The target is a Rieske 2Fe-2S domain-containing protein from a bacterium.

Target sequence: MKHGEFIRVCSLDEVPAGEARAFTVEGYDIAIFNTGDELYAIENRCPHMGAELAEGEMIDRTVCCHEHGWVIDLETGEVVDQEESGVATFPVQVKDGEILVQLA

Starting binder sequence: REVRIDIRVEDGEVVVEVDGREVRVRPPYRDRRGRTLRFAVIPLDEDDEDRVVVFFRVDGDRIELVKVFNPRRNRWVVRDVEVDGNRIRIRLER

In silico complex, binder last:
């Protein structure tokens, strides 16, 4: 079973479809992406130079880092065009209009 | 300074050229269900990290441009984008 609790981050309407927002939750810097179809939560720091991923360009289920264009898969956290380590991802739930994430 | 990018489908294969030279691009990105978003990462300068990312879809011998992402738009300007059935051509200037 799951080992961590889901923690409330924000209301769903704070992250409209097609948008992303950054939050600090219990010391974690989290970016929440709303693709319109799904919600994704990942570390908000690009593994290359630490740029905020919530400010990147969202395309399909990826985000392109705003500084150097690293392409990160929102579901897996992997850097799609590199063999480098990606970013952490966090399970997301919506409960009663609220977005919750499960921190590792 | 000028860079010309040509992305086309030939015999079922995607070919990317930069200033007339064929470049290797990473295999197409596939989501966990095998859906067909494809992209090419084009270096604009050998020693700098300047690059442009072109997102596109291929359906048979047709190519559809999805996005030209230019993170260095304060240094490189996209001057032309042409899409012609099986080919995308992009011209950037510094």
């Amino acid at each position: 079973m799951k080992h961590g609790e889901f923690i409330r981050v924000c209301s769903l309407d704070e992250v409209p479809a097609g948008e992303a927002r950054a939050f600090t939750v219990e010391g974690y810097d989290i970016a929440i992406f709303n693709t319109g179809d799904e919600l994704y939560a990942i570390e908000n720091r690009c593994p290359h130079m630490g740029a905020e991923l919530a400010e990147g360009e969202m395309i399909d289920r990826t985000v392109c880092c705003h500084e150097h264009g690293w392409v990160i898969d929102l579901e897996t956290g992997e850097v799609v065009d590199q063999e480098e380590s990606g970013v952490a991802t966090f399970p997301v739930q919506v409960k009663d209009g609220e977005i919750l994430v499960q921190l590792a | 300074r000028e860079v010309r990018i040509d992305i086309r489908v030939e015999d079922g294969e995607v070919v990317v050229e930069v200033d007339g030279r064929e470049v290797r691009v990473r295999p197409p990105y596939r989501d966990r269900r095998g859906r067909t978003l494809r992209f090419a990462v084009i270096p604009l300068d050998e020693d700098d990290e300047d690059r442009v990312v072109v997102f596109f879809r291929v359906d048979g011998d047709r190519i559809e441009l999805v996005k030209v992402f230019n993170p260095r738009r304060n240094r490189w300007v996209v001057r032309d984008v042409e899409v012609d059935g099986n080919r995308i051509r992009i011209r950037l200037e510094r």

Every structure and every binding outcome here is a structure prediction model's computation; no assay has measured any of them.

## Trial 1: R51T and F55Q

Is predicted binding to the target diminished in the R51T, F55Q variant, compared with the starting design as the baseline?

Yes, it is predicted to be diminished, and the baseline stays as it is. Both residues sit on the binder's strand 5. R51 hydrogen-bonds to the backbone of the target's H68 and forms a salt bridge with its D81, while F55 packs against the target's I59 and C64. The variant's pose is too uncertain to show what replaces these contacts. Threonine has no charge to offer D81, and glutamine is a polar stand-in for an aromatic ring, so either change may contribute; the trial cannot separate them.

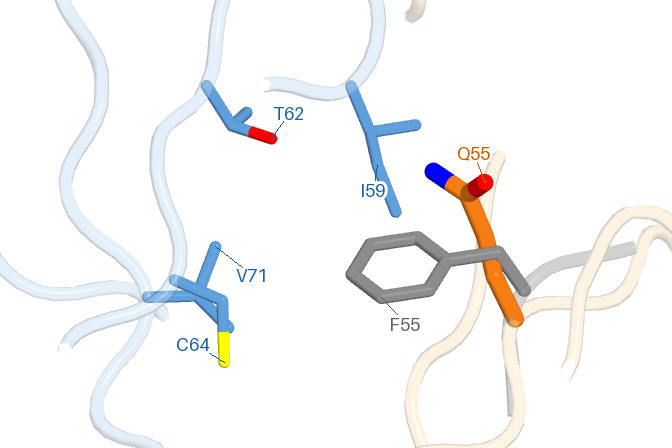
Close-up of F55Q, with the old side chain in gray, the new one in orange and the target's I59, T62, C64 and V71 in blue. Each close-up shows one of several predicted models, with close polar atoms joined by dashes; a bond that most other predictions lack is treated as absent in the text.

## Trial 2: F39Y and V41R

Is the F39Y, V41R variant predicted to be a stronger binder than the baseline?

No, it is expected to bind about as well, and neither mutation is carried forward. Both positions are on the binder's strand 4. F39 packs on the target's V71, V80 and D81, and V41 also rests against D81. The model doesn't settle on a reliable pose for the variant, so the new contacts are unknown. Tyrosine does keep an aromatic ring at position 39, which may be part of why little changes.

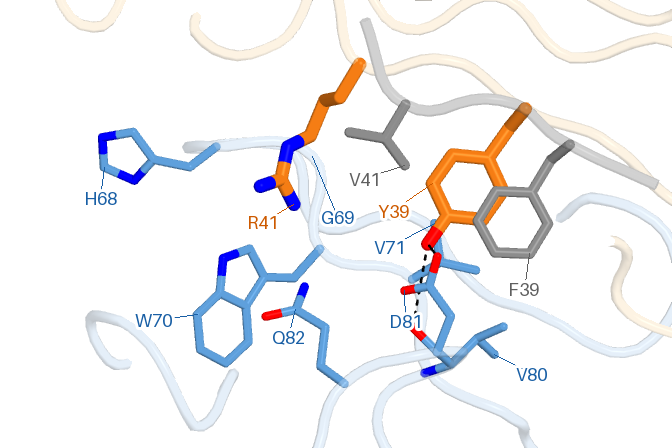
Close-up of F39Y and V41R, with the target's H68, G69, W70, V71, V80, D81 and Q82.

## Trial 3: R62E

Does R62E improve predicted binding, or is it a liability?

It is predicted to improve binding, and R62E joins the baseline. Yet position 62, on the binder's strand 6, has no steady contact with the target either before or after the mutation. The changes are elsewhere: the binder's R51 and P71 now pack on the target's G69, and R72 gains a backbone-to-backbone hydrogen bond with H66. In exchange, R72 loses its hydrogen bond to H68, and F39 no longer packs on D81. These mixed shifts don't clearly explain the gain.

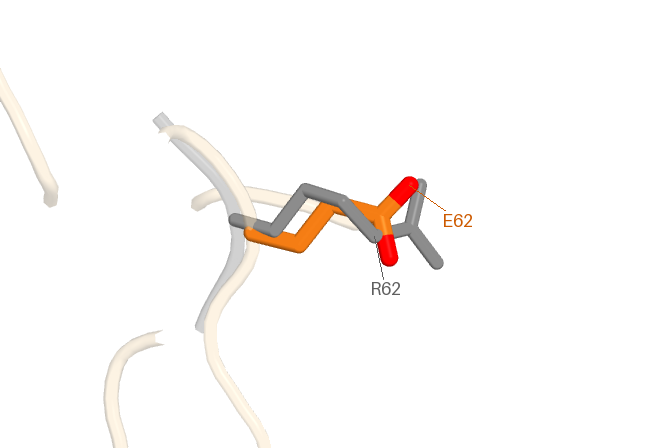
Close-up of R62E, with no target residue close enough to be drawn.

## Trial 4: P71L

Say we engineer P71L into the binder. Gain, loss, or no real change in predicted binding?

A large predicted gain, and P71L joins the baseline. P71 lies in a binder loop, where it packs on the target's H68 and G69. L71 keeps both and adds H66. Leucine's longer nonpolar side chain probably covers more of this surface. Around it, the binder's R26 trades a hydrogen bond to V80's backbone for a salt bridge with D81, L37 shifts from D60 to I59, and V53 reaches C64. V41 loses its packing on D81.

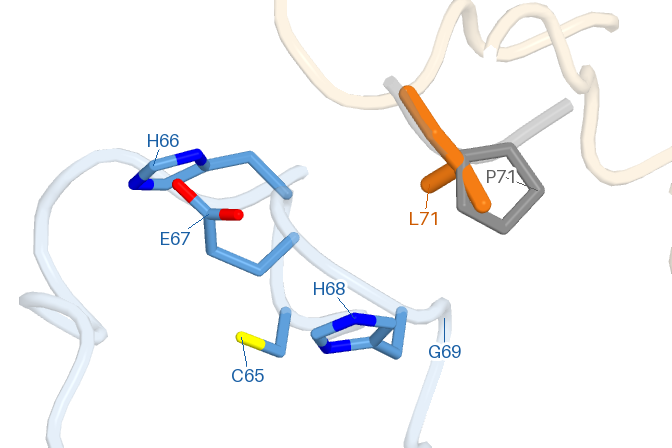
Close-up of P71L, with the target's C65, H66, E67, H68 and G69.

## Trial 5: R24E and L71Y

Gain, loss or no change in predicted binding from R24E together with L71Y?

Loss, and a large one by the model's estimate, so the baseline stands. Both residues are in binder loops. Position 24 has no steady target contact with either side chain. At 71, tyrosine still packs on the target's H68 and G69 but swaps H66 for E67. Farther off, the binder's R32 loses its salt bridge with E75, L37 leaves I59 for D60, and F39 leaves V71, although R51 regains a salt bridge with D81. Tyrosine's polar hydroxyl may suit this spot less than leucine, but R24E could equally be at fault.

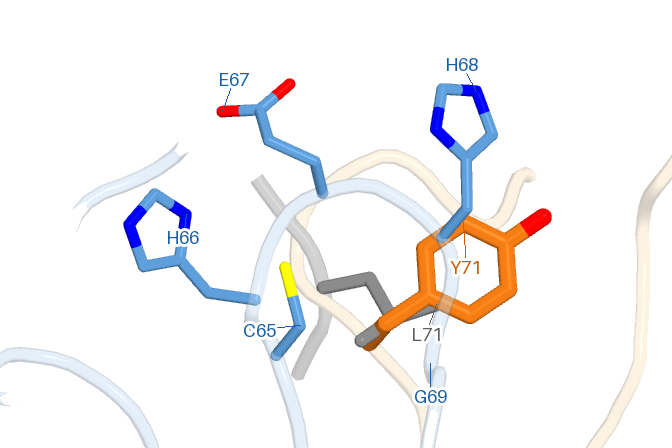
Close-up of L71Y, with the target's C65, H66, E67, H68 and G69.

## Trial 6: Y29K and K67R

Is predicted binding diminished in the Y29K, K67R variant?

Yes, it is predicted to be greatly diminished, and the baseline is kept. Y29, on the binder's strand 3, packs on the target's T62, D73 and V80 and hydrogen-bonds to D73. K67, on strand 6, packs on E57 and I59 and makes a salt bridge with E57. The variant's placement is unreliable, so its contacts can't be read. K67R preserves the positive charge, whereas Y29K removes an aromatic ring; that makes Y29K the likelier culprit, though the trial does not isolate it.

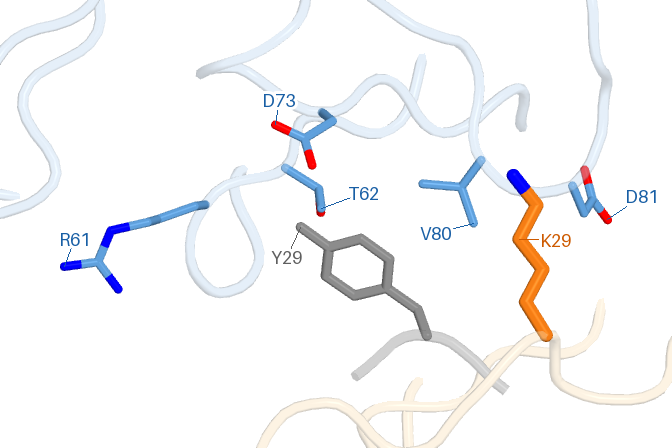
Close-up of Y29K, with the variant laid onto the earlier design's pose and the target's R61, T62, D73, V80 and D81.

## Trial 7: V41N

Is the V41N variant predicted to be a stronger binder?

No, it is predicted to be a weaker one, and the baseline is unchanged. V41, on the binder's strand 4, now has no steady target contact. N41 gains hydrogen bonds to the backbone of the target's H68 and G69, which looks like an advantage. The contacts therefore don't explain the loss; they show only that an added hydrogen bond need not bring a better prediction.

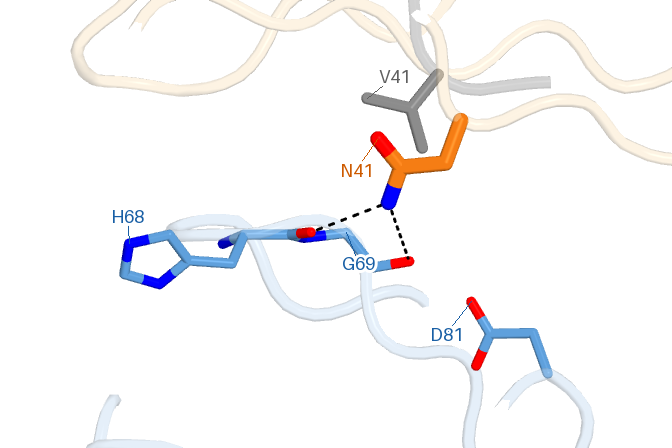
Close-up of V41N, with the target's H68, G69 and D81.

## Trial 8: R73T

Does R73T improve predicted binding, or is it a liability?

It is a predicted liability, and R73 stays in the baseline. This binder loop residue forms a salt bridge with the target's E55. T73 makes no steady contact. The binder's R72 also loses its backbone hydrogen bond with H66, while F69 moves from H66 to I59. The simplest inference is that uncharged threonine leaves the acidic E55 without its partner.

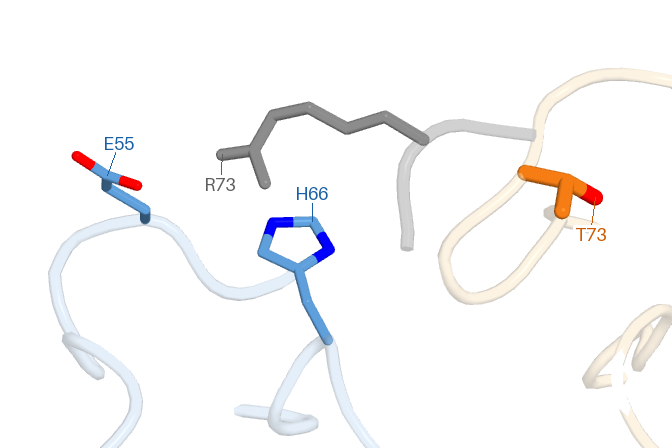
Close-up of R73T, with the target's E55 and H66.

## Trial 9: L37E

Say we engineer L37E into the binder. Gain, loss, or no real change in predicted binding?

A large predicted loss; the baseline keeps L37. On the binder's strand 4, L37 packs against the target's I59. No trustworthy pose emerges for E37, so its contacts are unknown. Still, glutamate puts a negative charge where a nonpolar side chain met a nonpolar partner, with the target's acidic D60 next to it in sequence, and that is a plausible reason for the drop.

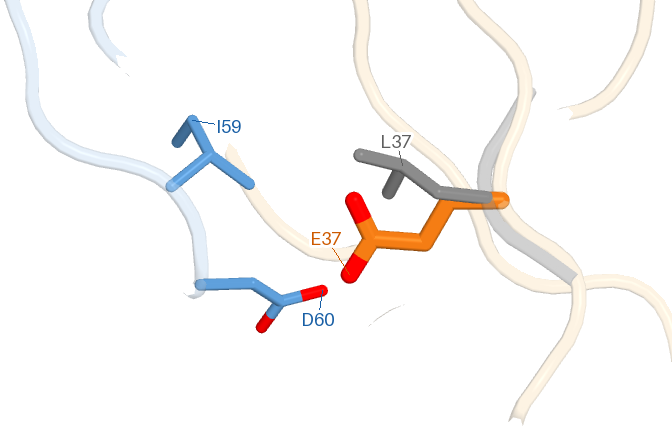
Close-up of L37E, with the variant laid onto the earlier design's pose and the target's I59 and D60.

## Trial 10: L92V

Gain, loss or no change in predicted binding from L92V?

No meaningful change is predicted, and the mutation is not adopted. Position 92 is on the binder's strand 8 and has no steady contact with the target as leucine or as valine. Exchanging one nonpolar side chain for a slightly smaller one, away from the interface, would reasonably make little difference.

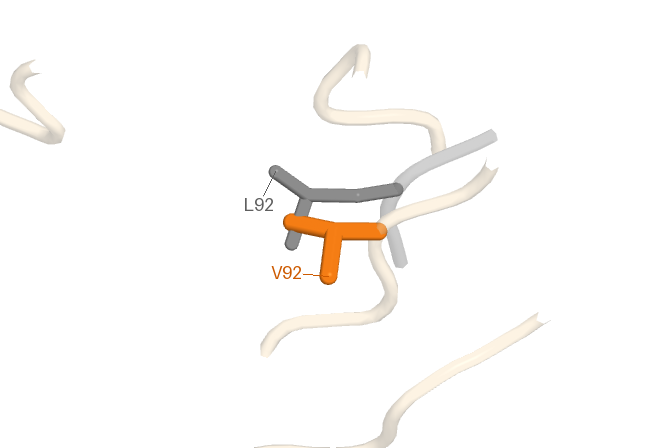
Close-up of L92V, with no target residue close enough to be drawn.

## Trial 11: R26K and L37F

Is predicted binding diminished in the R26K, L37F variant?

No, it is predicted to be enhanced, and both mutations join the baseline. In its binder loop, K26 keeps the salt bridge that R26 made with the target's D81. On strand 4, F37 holds on to I59 and adds packing on D60 and T62, as might be expected of a larger aromatic side chain. The binder's R33 also gains a salt bridge with E38 and packs on R61, despite their like charges, while Y29 loses its packing on D73. The wider contact at 37 is suggestive, but the two mutations were tested only together.

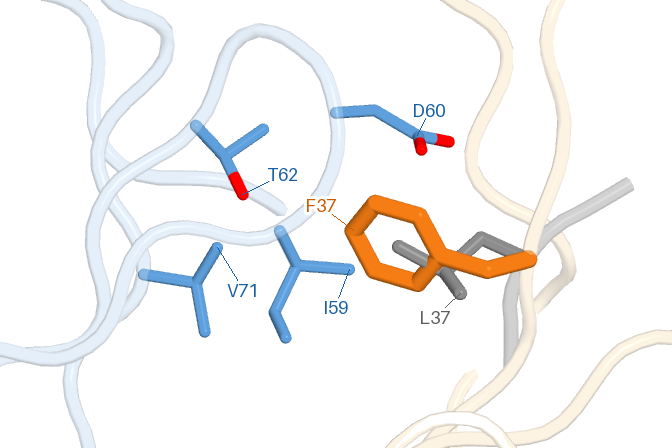
Close-up of L37F, with the target's I59, D60, T62 and V71.

## Trial 12: N74S

Is the N74S variant predicted to be a stronger binder?

No, it is predicted to be a much weaker one, and the baseline keeps N74. This binder loop residue has no steady target contact before or after. Elsewhere, R35 loses a salt bridge with the target's D60, R33 its packing on R61, and L71 its packing on G69. Against that, K26 gains a hydrogen bond to D81's backbone, E49 gains one to H68, and R72 packs on H66. This mixture doesn't account for so large a drop.

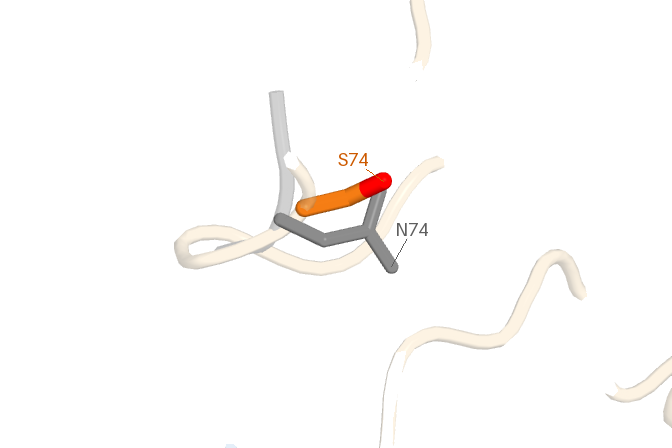
Close-up of N74S, with the old binder laid onto the new pose and no target residue close enough to be drawn.

## Trial 13: F37Y

Does F37Y improve predicted binding, or is it a liability?

It is a severe predicted liability, so F37 remains. On strand 4, the binder's F37 packs on the target's I59, D60 and T62; Y37 holds none of them steadily. The binder's Y29 also switches its hydrogen bond from D73 to D60, and R33 loses its salt bridge with E38. The two side chains differ by one hydroxyl, so the added polarity is probably unwelcome here.

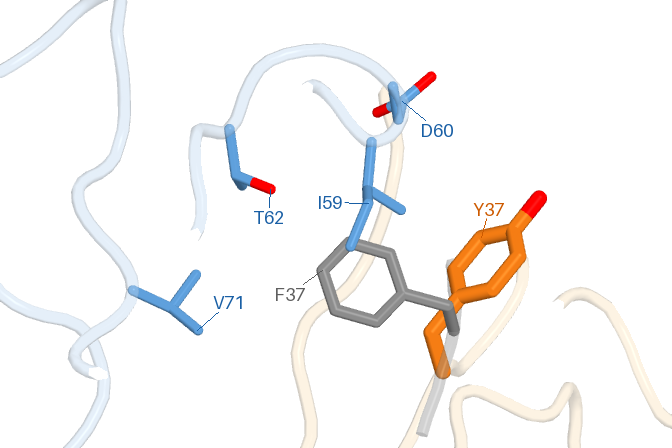
Close-up of F37Y, with the target's I59, D60, T62 and V71.

## Trial 14: V41N

Say we engineer V41N into the current baseline. Gain, loss, or no real change in predicted binding?

A large predicted loss, and V41 stays. As in the earlier test on a previous baseline, N41 on strand 4 hydrogen-bonds to the backbone of the target's H68 and G69, where V41 has no steady contact. This time the binder's K67 loses its packing on I59, L71 its packing on G69, and R72 its backbone hydrogen bond with H66; R51 gains packing on H68. Those losses may outweigh the new bonds.

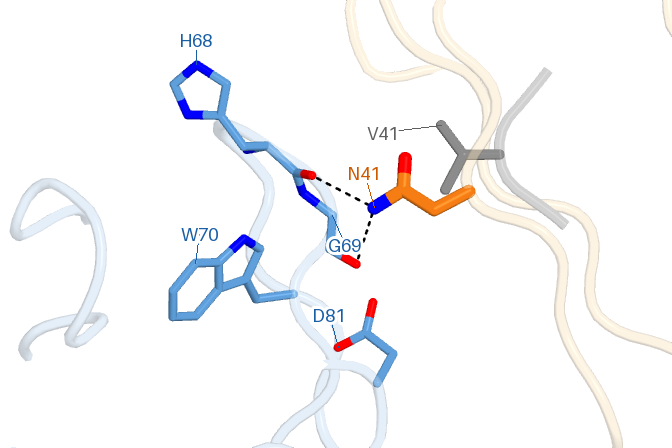
Close-up of V41N, with the target's H68, G69, W70 and D81.

## Trial 15: N70P

Gain, loss or no change in predicted binding from N70P?

Loss, and a large one in the model's view; the baseline is unchanged. Position 70, on the binder's strand 6, has no steady target contact with either residue. Contacts loosen elsewhere, though: F37 leaves the target's D60, F39 leaves V80, and K67 leaves I59. Proline's rigid ring restricts the backbone, so it may disturb the strand and, through it, the interface.

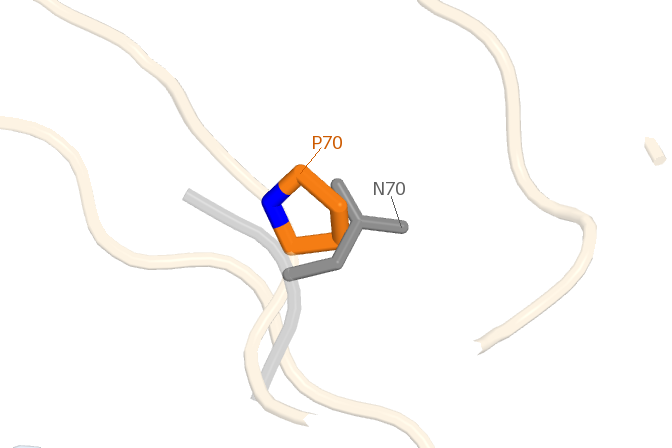
Close-up of N70P, with no target residue close enough to be drawn.

## Trial 16: F37L and F56W

Is predicted binding diminished in the F37L, F56W variant?

Yes, it is predicted to be far weaker, and the baseline holds. On strand 4, L37 keeps the target's I59 but gives up the D60 and T62 packing of F37. Position 56, on strand 5, has no steady contact either way. The binder's R33 loses its salt bridge with E38, and R35 loses its own with D60, despite small gains at Y29, K67 and F69. Leucine's smaller surface may matter, but F56W came with it, so the cause stays open.

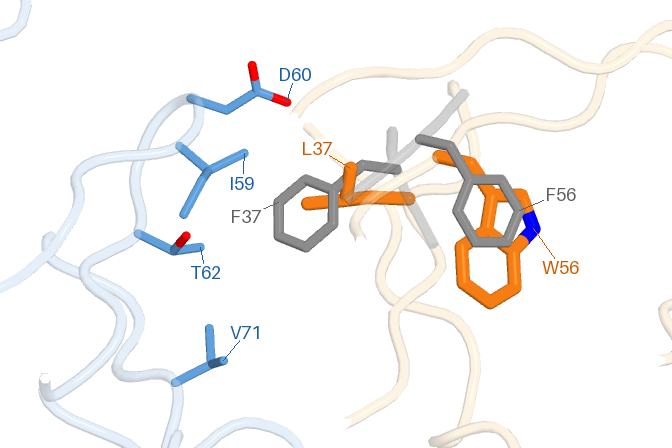
Close-up of F37L and F56W, with the target's I59, D60, T62 and V71.

## Trial 17: F55W

Is the F55W variant predicted to be a stronger binder?

No, it is predicted to be a much weaker one, and F55 stays in the baseline. On strand 5, the binder's F55 packs on the target's I59, C64 and V71; W55 loses C64. The binder's Y29 switches its hydrogen bond from D73 to D60, and R33 loses its salt bridge with E38. Both side chains are aromatic, so tryptophan's greater bulk is a likely problem.

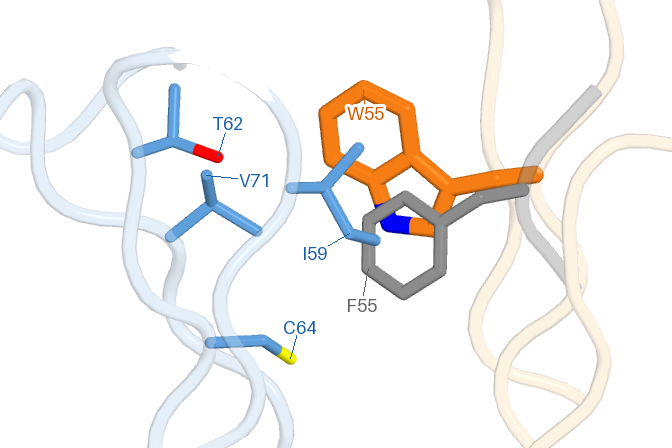
Close-up of F55W, with the target's I59, T62, C64 and V71.

## Trial 18: D31T

Does D31T improve predicted binding, or is it a liability?

Neither; it is predicted to be neutral, and the baseline is kept. D31, on the binder's strand 3, only grazes the target's D60 and R61, while T31 packs on R61. The binder's Y29 swaps T62 for D73, and both R35 and F37 loosen their hold on D60. These changes point in different directions and appear to leave the balance unmoved.

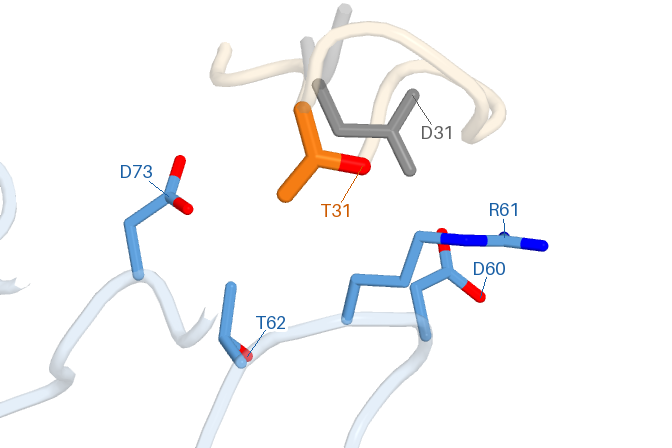
Close-up of D31T, with the target's D60, R61, T62 and D73.

## Which design is the overall best?

It is the baseline set in trial 11, which carries R62E, P71L, R26K and L37F and is predicted to bind far better than the starting design.

Final binder sequence: REVRIDIRVEDGEVVVEVDGREVRVKPPYRDRRGRTFRFAVIPLDEDDEDRVVVFFRVDGDEIELVKVFNLRRNRWVVRDVEVDGNRIRIRLER

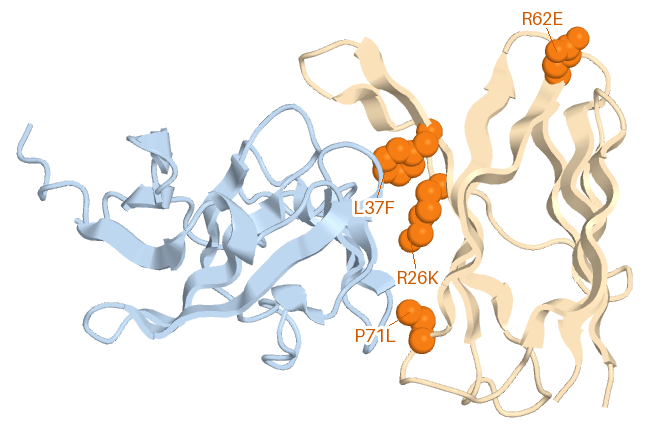
The whole final complex, with the target in pale blue, the binder in pale orange and the side chains that differ from the start as orange spheres.

## What does this target want from a binder?

The predictions favor a nonpolar core ringed by positive charge. At the core, position 37 faces the target's I59, D60 and T62 and favors phenylalanine: tyrosine and glutamate each bring a large predicted loss, and leucine does too when paired with F56W. Position 55 also favors phenylalanine, with tryptophan too much of a change. Position 71 favors leucine over proline against H66, H68 and G69; tyrosine fared badly there, but only alongside R24E.

Around this core, the target's acidic residues call for lysine or arginine. The binder's R73 answers E55, K67 answers E57, R35 and R57 answer D60, and K26 answers D81. Only R73 was tested alone, and removing its charge is predicted to hurt. Y29, which reaches T62, V80 and D73, also seems worth keeping, though its one test was paired.

What should be avoided? Asparagine at 41, despite its new hydrogen bonds, and changes at 70 or 74 made simply because those residues don't touch the target. Distance from the interface guarantees nothing: R62E is predicted to help, N74S and N70P to harm, and L92V to do neither.